# Variants of a minibinder against a Rhodospirillales cyclic nucleotide-binding domain-containing protein

Target sequence: MMGSEKSTAEKIADELLRASSNEDEQRASGPEQSEKHPFPKKVFEANQKIFDENDVADTAYILSSGAVDIRIGTLGDTPRLLTTIKVGDVFGELALLEERSHNAAAITTERSEVLEIPRKEFLNRLGASDLVMKTVVVHLSRRLSETTIELEELRKARWDG

Starting binder sequence: GDEEEEEFEELFEEFLEEAREAREILERMLEAVEASEDEEDEEEREDKLLILRVALAAVEHRVLLAFYNREEFMAAGQ

All structures and binding outcomes described here were computed, and none was measured.

## 1. Positions 4 and 76

The binder was mutated from E to K at position 4 and A to V at position 76. E4 had formed a salt bridge with target R158, and A76 had packed against target R158 and W159. The pair was predicted to be a non-event for binding, so the starting design was retained. K4 made no stable contact and V76 kept the same partners, suggesting that the salt bridge was dispensable.

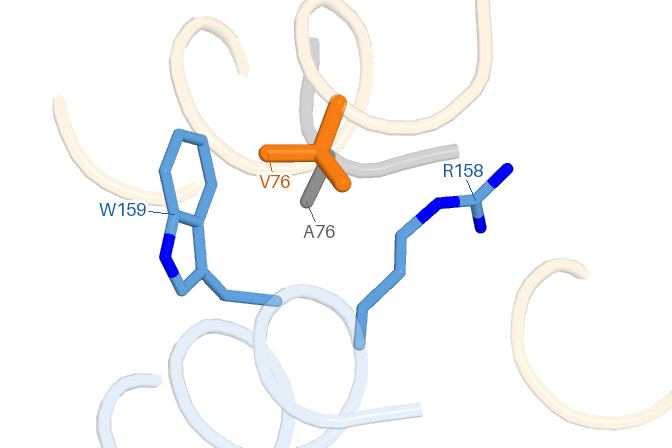
A to V at binder position 76 beside target R158 and W159, with the old side chain gray, the new one orange and target residues blue. Each close-up shows one of several predicted models, with close polar atoms joined by dashes; the text counts only contacts that most of the models share.

## 2. Positions 11 and 15

The first helix received L to V at position 11 and F to L at position 15. L11 had touched target E150 and L151, and F15 target L144, T147 and L151. The predicted affinity exceeded that of the starting design, making this the best design so far. V11 additionally reached target L154, while L15 lay against target T147 and T148. Smaller hydrophobic side chains may have seated the helix better, although neither mutation was tested alone.

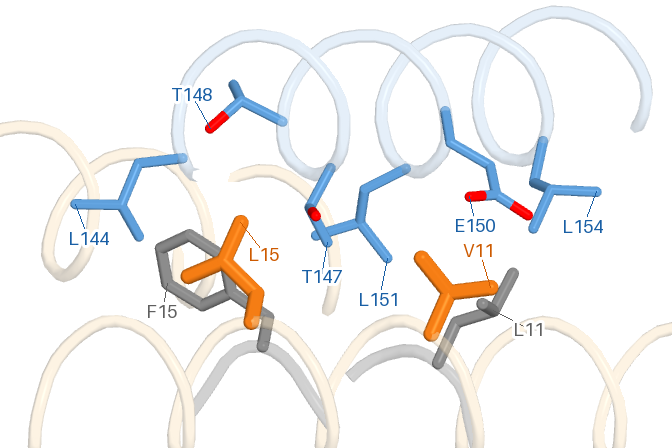
L to V at position 11 and F to L at position 15, with target L144, T147, T148, E150, L151 and L154.

## 3. Positions 52 and 72

The second helix received L to F at position 52, which contacted target M133, and E to M at position 72, which contacted target R155. Relative to the best design so far, the modelled interaction was neither stronger nor weaker, and both mutations were dropped. M72 stayed on R155. F52 added target V137, but binder M29 lost M133, perhaps offsetting the gain.

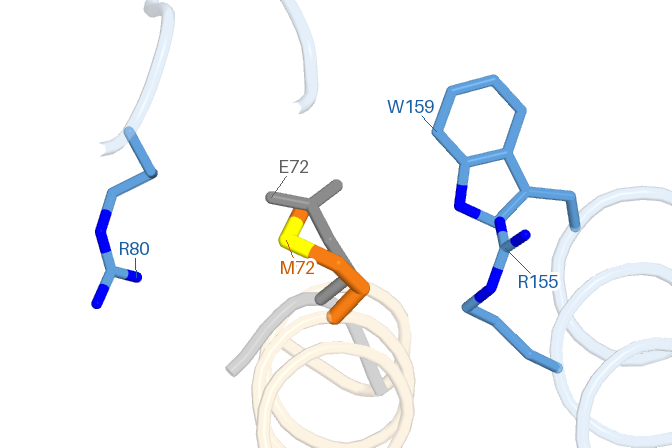
E to M at position 72, with target R80, R155 and W159.

## 4. Positions 8, 65 and 66

This variant combined F to W at position 8, L to T at position 65 and A to F at position 66. On the target, F8 had covered L151, L154 and R155, L65 had met L82, and A66 had grazed L151. The combination was predicted to be highly unfavorable and was discarded. W8 hydrogen-bonded to the L151 backbone but left R155, T65 almost lost L82, and F66 took up target T148 as binder L15 lost it. Crowding and reduced hydrophobic contact were both plausible causes.

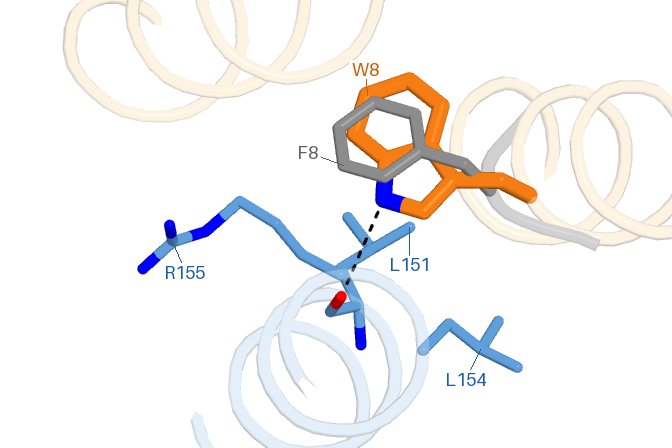
F to W at position 8, with target L151, L154 and R155.

## 5. Positions 18 and 59

The mutations were E to P at position 18 and V to A at position 59. E18 had rested on target R143 and hydrogen-bonded to target T147, while V59 had contacted target L144. The prediction indicated a likely setback, and neither was kept. P18 retained only R143, and A59 scarcely reached L144. Proline also tends to disrupt helices, which may have compounded these losses.

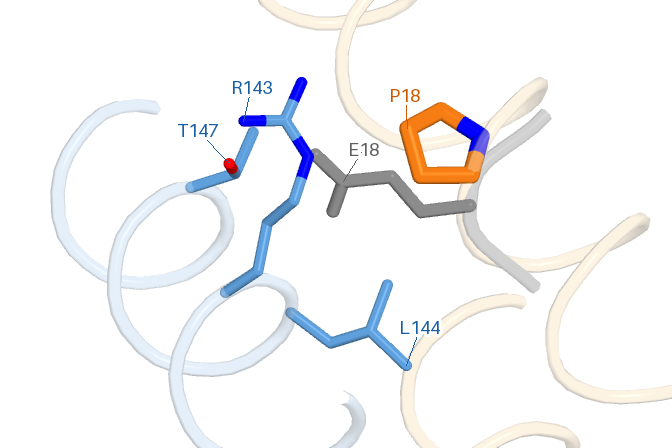
E to P at position 18, with target R143, L144 and T147.

## 6. Positions 38, 53 and 73

This variant carried D to F at position 38, R to Q at position 53 and F to W at position 73. D38, in the binder's loop, had no lasting contact. R53 had hydrogen-bonded to the backbone of target G88, and F73 had packed on target L154 and R158 with a backbone hydrogen bond to R158. The variant was predicted to bind about as well as the best design so far and was set aside. F38 remained unengaged, Q53 kept its bond and added target I12 and V90, and W73 exchanged L154 for target R155. Preserving the main contacts probably limited the effect.

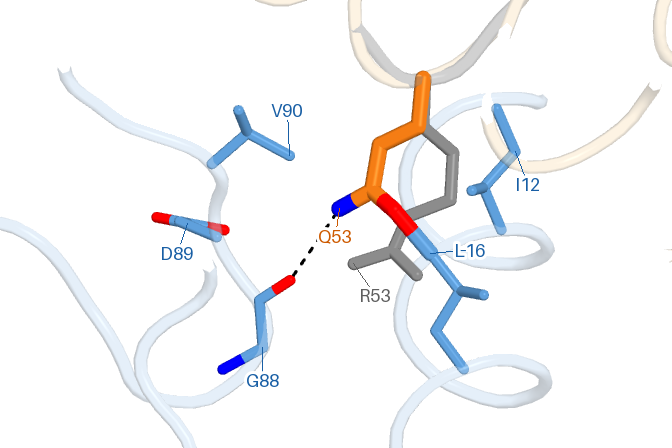
R to Q at position 53, with target I12, L16, G88, D89 and V90 and the old binder superposed on the new pose.

## 7. Positions 12 and 53

The mutations were F to L at position 12, which touched target L151, and R to N at position 53, which bonded to the target G88 backbone. They made no appreciable difference to predicted binding and were not adopted. L12 still touched L151, whereas N53 traded its bond for packing on target A9 and I12. Neither the aromatic ring nor that bond appeared essential.

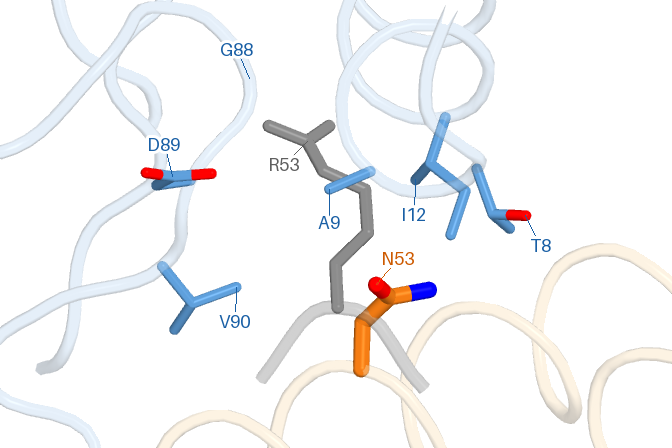
R to N at position 53, with target T8, A9, I12, G88, D89 and V90.

## 8. Positions 18, 51 and 59

This variant combined E to A at position 18, I to N at position 51 and V to T at position 59. On the target, E18 had engaged R143 and T147, I51 had nestled among F122, L126, M133 and V137, and V59 had met L144. The computed affinity trailed far behind that of the best design so far, which was retained. A18 lost the T147 hydrogen bond, and T59 stayed on L144. N51 kept only L126 and hydrogen-bonded to target S129. Placing a polar amide in this hydrophobic pocket was probably costly, though its effect was not isolated.

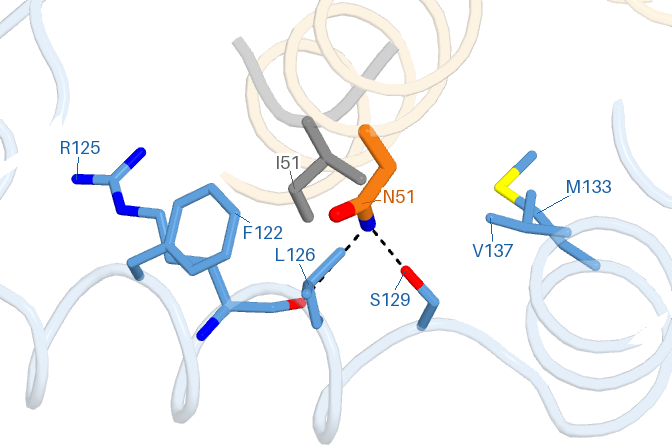
I to N at position 51, with target F122, R125, L126, S129, M133 and V137.

## 9. Positions 64, 73 and 76

The mutations were L to D at position 64, F to E at position 73 and A to W at position 76. The original residues had contacted target L82 and T83, L154 and R158, and R158 and W159, respectively. Together they made the modelled interaction weaker and were discarded. D64 kept only L82 and W76 only W159. E73 formed a salt bridge with R158 but lost L154 and the backbone hydrogen bond. The new charge pair apparently could not replace the lost packing.

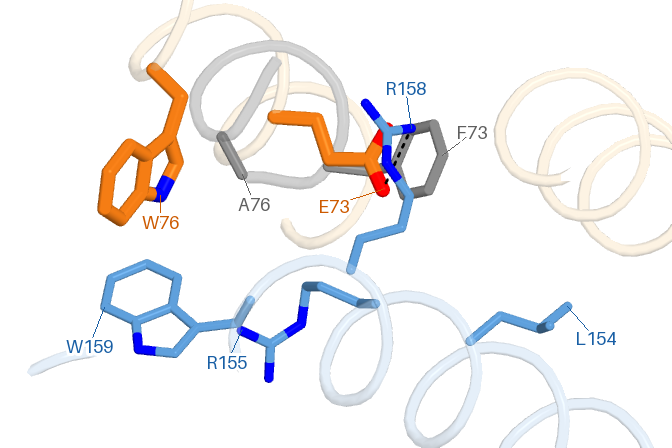
F to E at position 73 and A to W at position 76, with target L154, R155, R158 and W159.

## 10. Positions 18, 66 and 73

This variant carried E to D at position 18, A to D at position 66 and F to W at position 73. On the target, E18 had engaged R143 and T147, A66 had brushed L151, and F73 had engaged L154 and R158. The set was computed to be unfavorable and was dropped. D18 kept both partners and added a salt bridge with R143, D66 hydrogen-bonded to target T148, and W73 again swapped L154 for R155. These contacts did not explain the decline, but the tolerance of W73 in variant 6 cast suspicion on the aspartates.

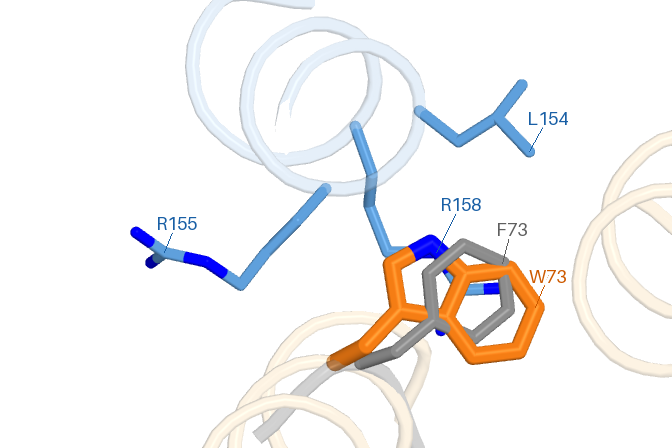
F to W at position 73, with target L154, R155 and R158.

## 11. Positions 47 and 71

The mutations were D to S at position 47 and E to M at position 71. D47 had formed salt bridges with target K36 and R125, and E71 with target R80. The predicted result was essentially a wash, and neither was kept. S47 and M71 still packed against R125 and R80, respectively. The lost charge pairs may have contributed little because water competes for such groups.

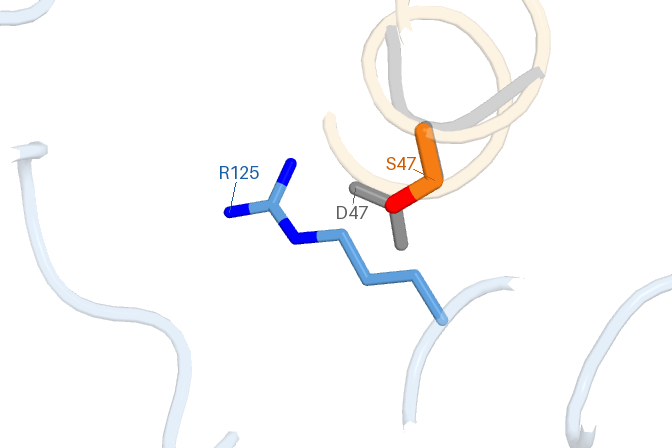
D to S at position 47, with target R125 and the old binder superposed on the new pose.

## 12. Positions 44 and 69

This variant carried E to Q at position 44, which had no stable contact, and N to T at position 69, which touched target L151 and hydrogen-bonded to target R155. It was expected to bind about as well as the best design so far, which remained unchanged. Q44 was also unengaged, and T69 packed on both partners without the hydrogen bond, suggesting that packing sufficed.

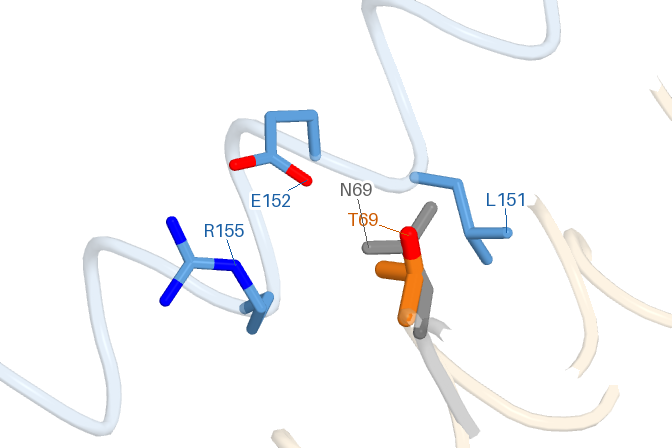
N to T at position 69, with target L151, E152 and R155.

## 13. Positions 11, 65 and 69

The mutations were V back to L at position 11, L to R at position 65 and N to R at position 69. On the target, V11 had contacted E150, L151 and L154, L65 had met L82, and N69 had engaged L151 and R155. The combination was a predicted loss for binding and was discarded. L11 kept the same partners, R65 moved to target I72 and N103, and R69 brought its positive charge close to R155. Repulsion, replacing the hydrogen bond, may have contributed.

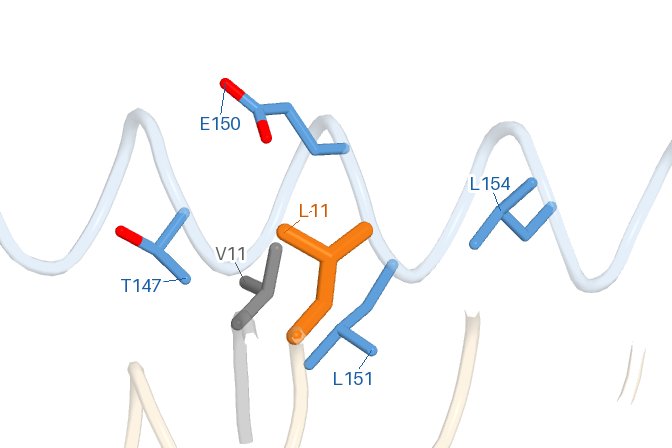
V to L at position 11, with target T147, E150, L151 and L154.

## 14. Positions 26, 40 and 62

This variant combined L to F at position 26, E to I at position 40 and R to Y at position 62. L26 had touched target L140, and E40, in the loop, had no steady partner. R62 had packed on target L94, L144 and S145 and formed a salt bridge with target E99. The predicted affinity surpassed that of the best design so far, and all three mutations were carried forward. F26 extended to target V136 and V137, while I40 only skimmed target S20 and D24. Y62 kept the earlier packing, added target E98 and T148, and hydrogen-bonded to E98. The aromatic rings probably filled the interface more completely, although their contributions could not be separated.

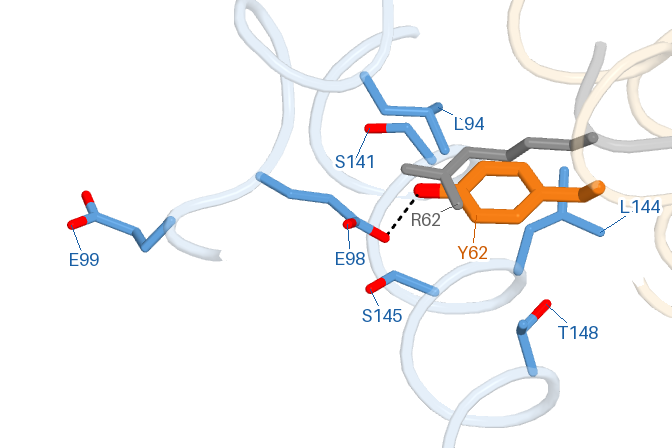
R to Y at position 62, with target L94, E98, E99, S141, L144, S145 and T148.

## 15. Positions 24 and 76

The mutations were E to Y at position 24, which touched target A9, and A to Q at position 76, which touched target R158 and W159. The modelled interaction was about as strong as that of the best design so far, and neither was adopted. Y24 made no lasting contact, binder R28 lost target A9 and E10, and Q76 kept its partners. The lost contacts were presumably minor.

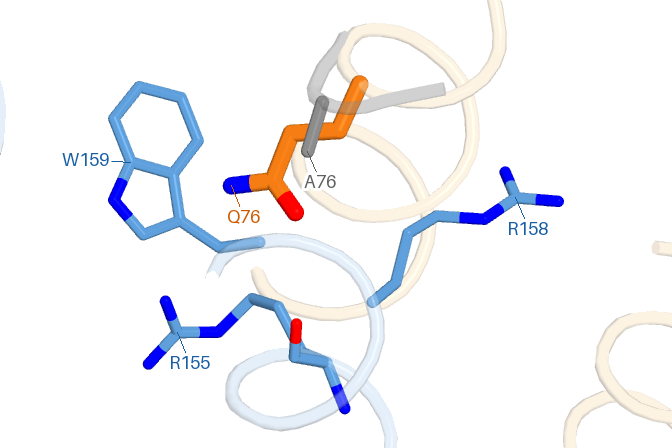
A to Q at position 76, with target R155, R158 and W159.

## 16. Positions 41 and 72

This variant carried D to N at position 41, which grazed target D24, and E to I at position 72, which contacted target R155. No real effect on binding was predicted, and both were dropped. N41 only brushed target D24 and R27. I72 added target W159, while binder H61 lost a hydrogen bond to target N103. Like methionine earlier, isoleucine suggested that position 72 needed no charge.

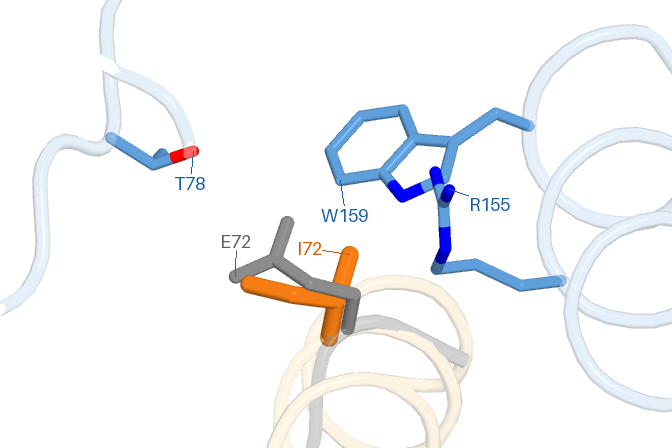
E to I at position 72, with target R155, W159 and T78.

## Final design and target preferences

Variant 14 was the best overall, carrying V11, L15, F26, I40 and Y62. Its modelled interface was confident, and its predicted binding was far better than at the start.

Final binder sequence: GDEEEEEFEEVFEELLEEAREAREIFERMLEAVEASEDEIDEEEREDKLLILRVALAAVEHYVLLAFYNREEFMAAGQ

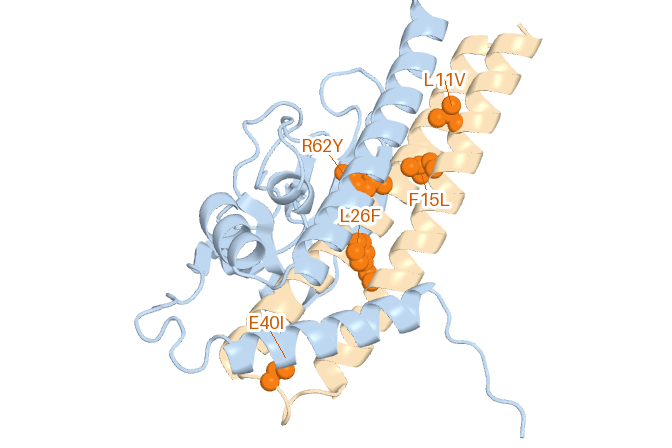
The final complex, with the target pale blue, the binder pale orange and side chains differing from the start as orange spheres.

The predictions favored hydrophobic coverage of the target helix running from M133 to W159. In the binder, this meant F8 and the compact V11 and L15 along target L144 to L154, an aromatic residue at 26 on target V136, V137 and L140, and an aromatic residue at 73 near target R158. They also favored hydrophobic I51 in the pocket formed by target F122, L126, M133 and V137, and Y62, which combined packing with a hydrogen bond to target E98. Salt bridges from binder positions 4, 47 and 71 appeared dispensable.

Mutations that accompanied weaker predicted binding, and so seemed best avoided, included polar or charged replacements at binder positions 51, 64 and 65, tryptophan at 8, glutamate at 73, bulk or charge at 66, and arginine at 69 beside target R155. Every variant replacing binder E18 or V59 also fared worse. Because mutations were always tested in groups, these position-specific preferences remained inferences.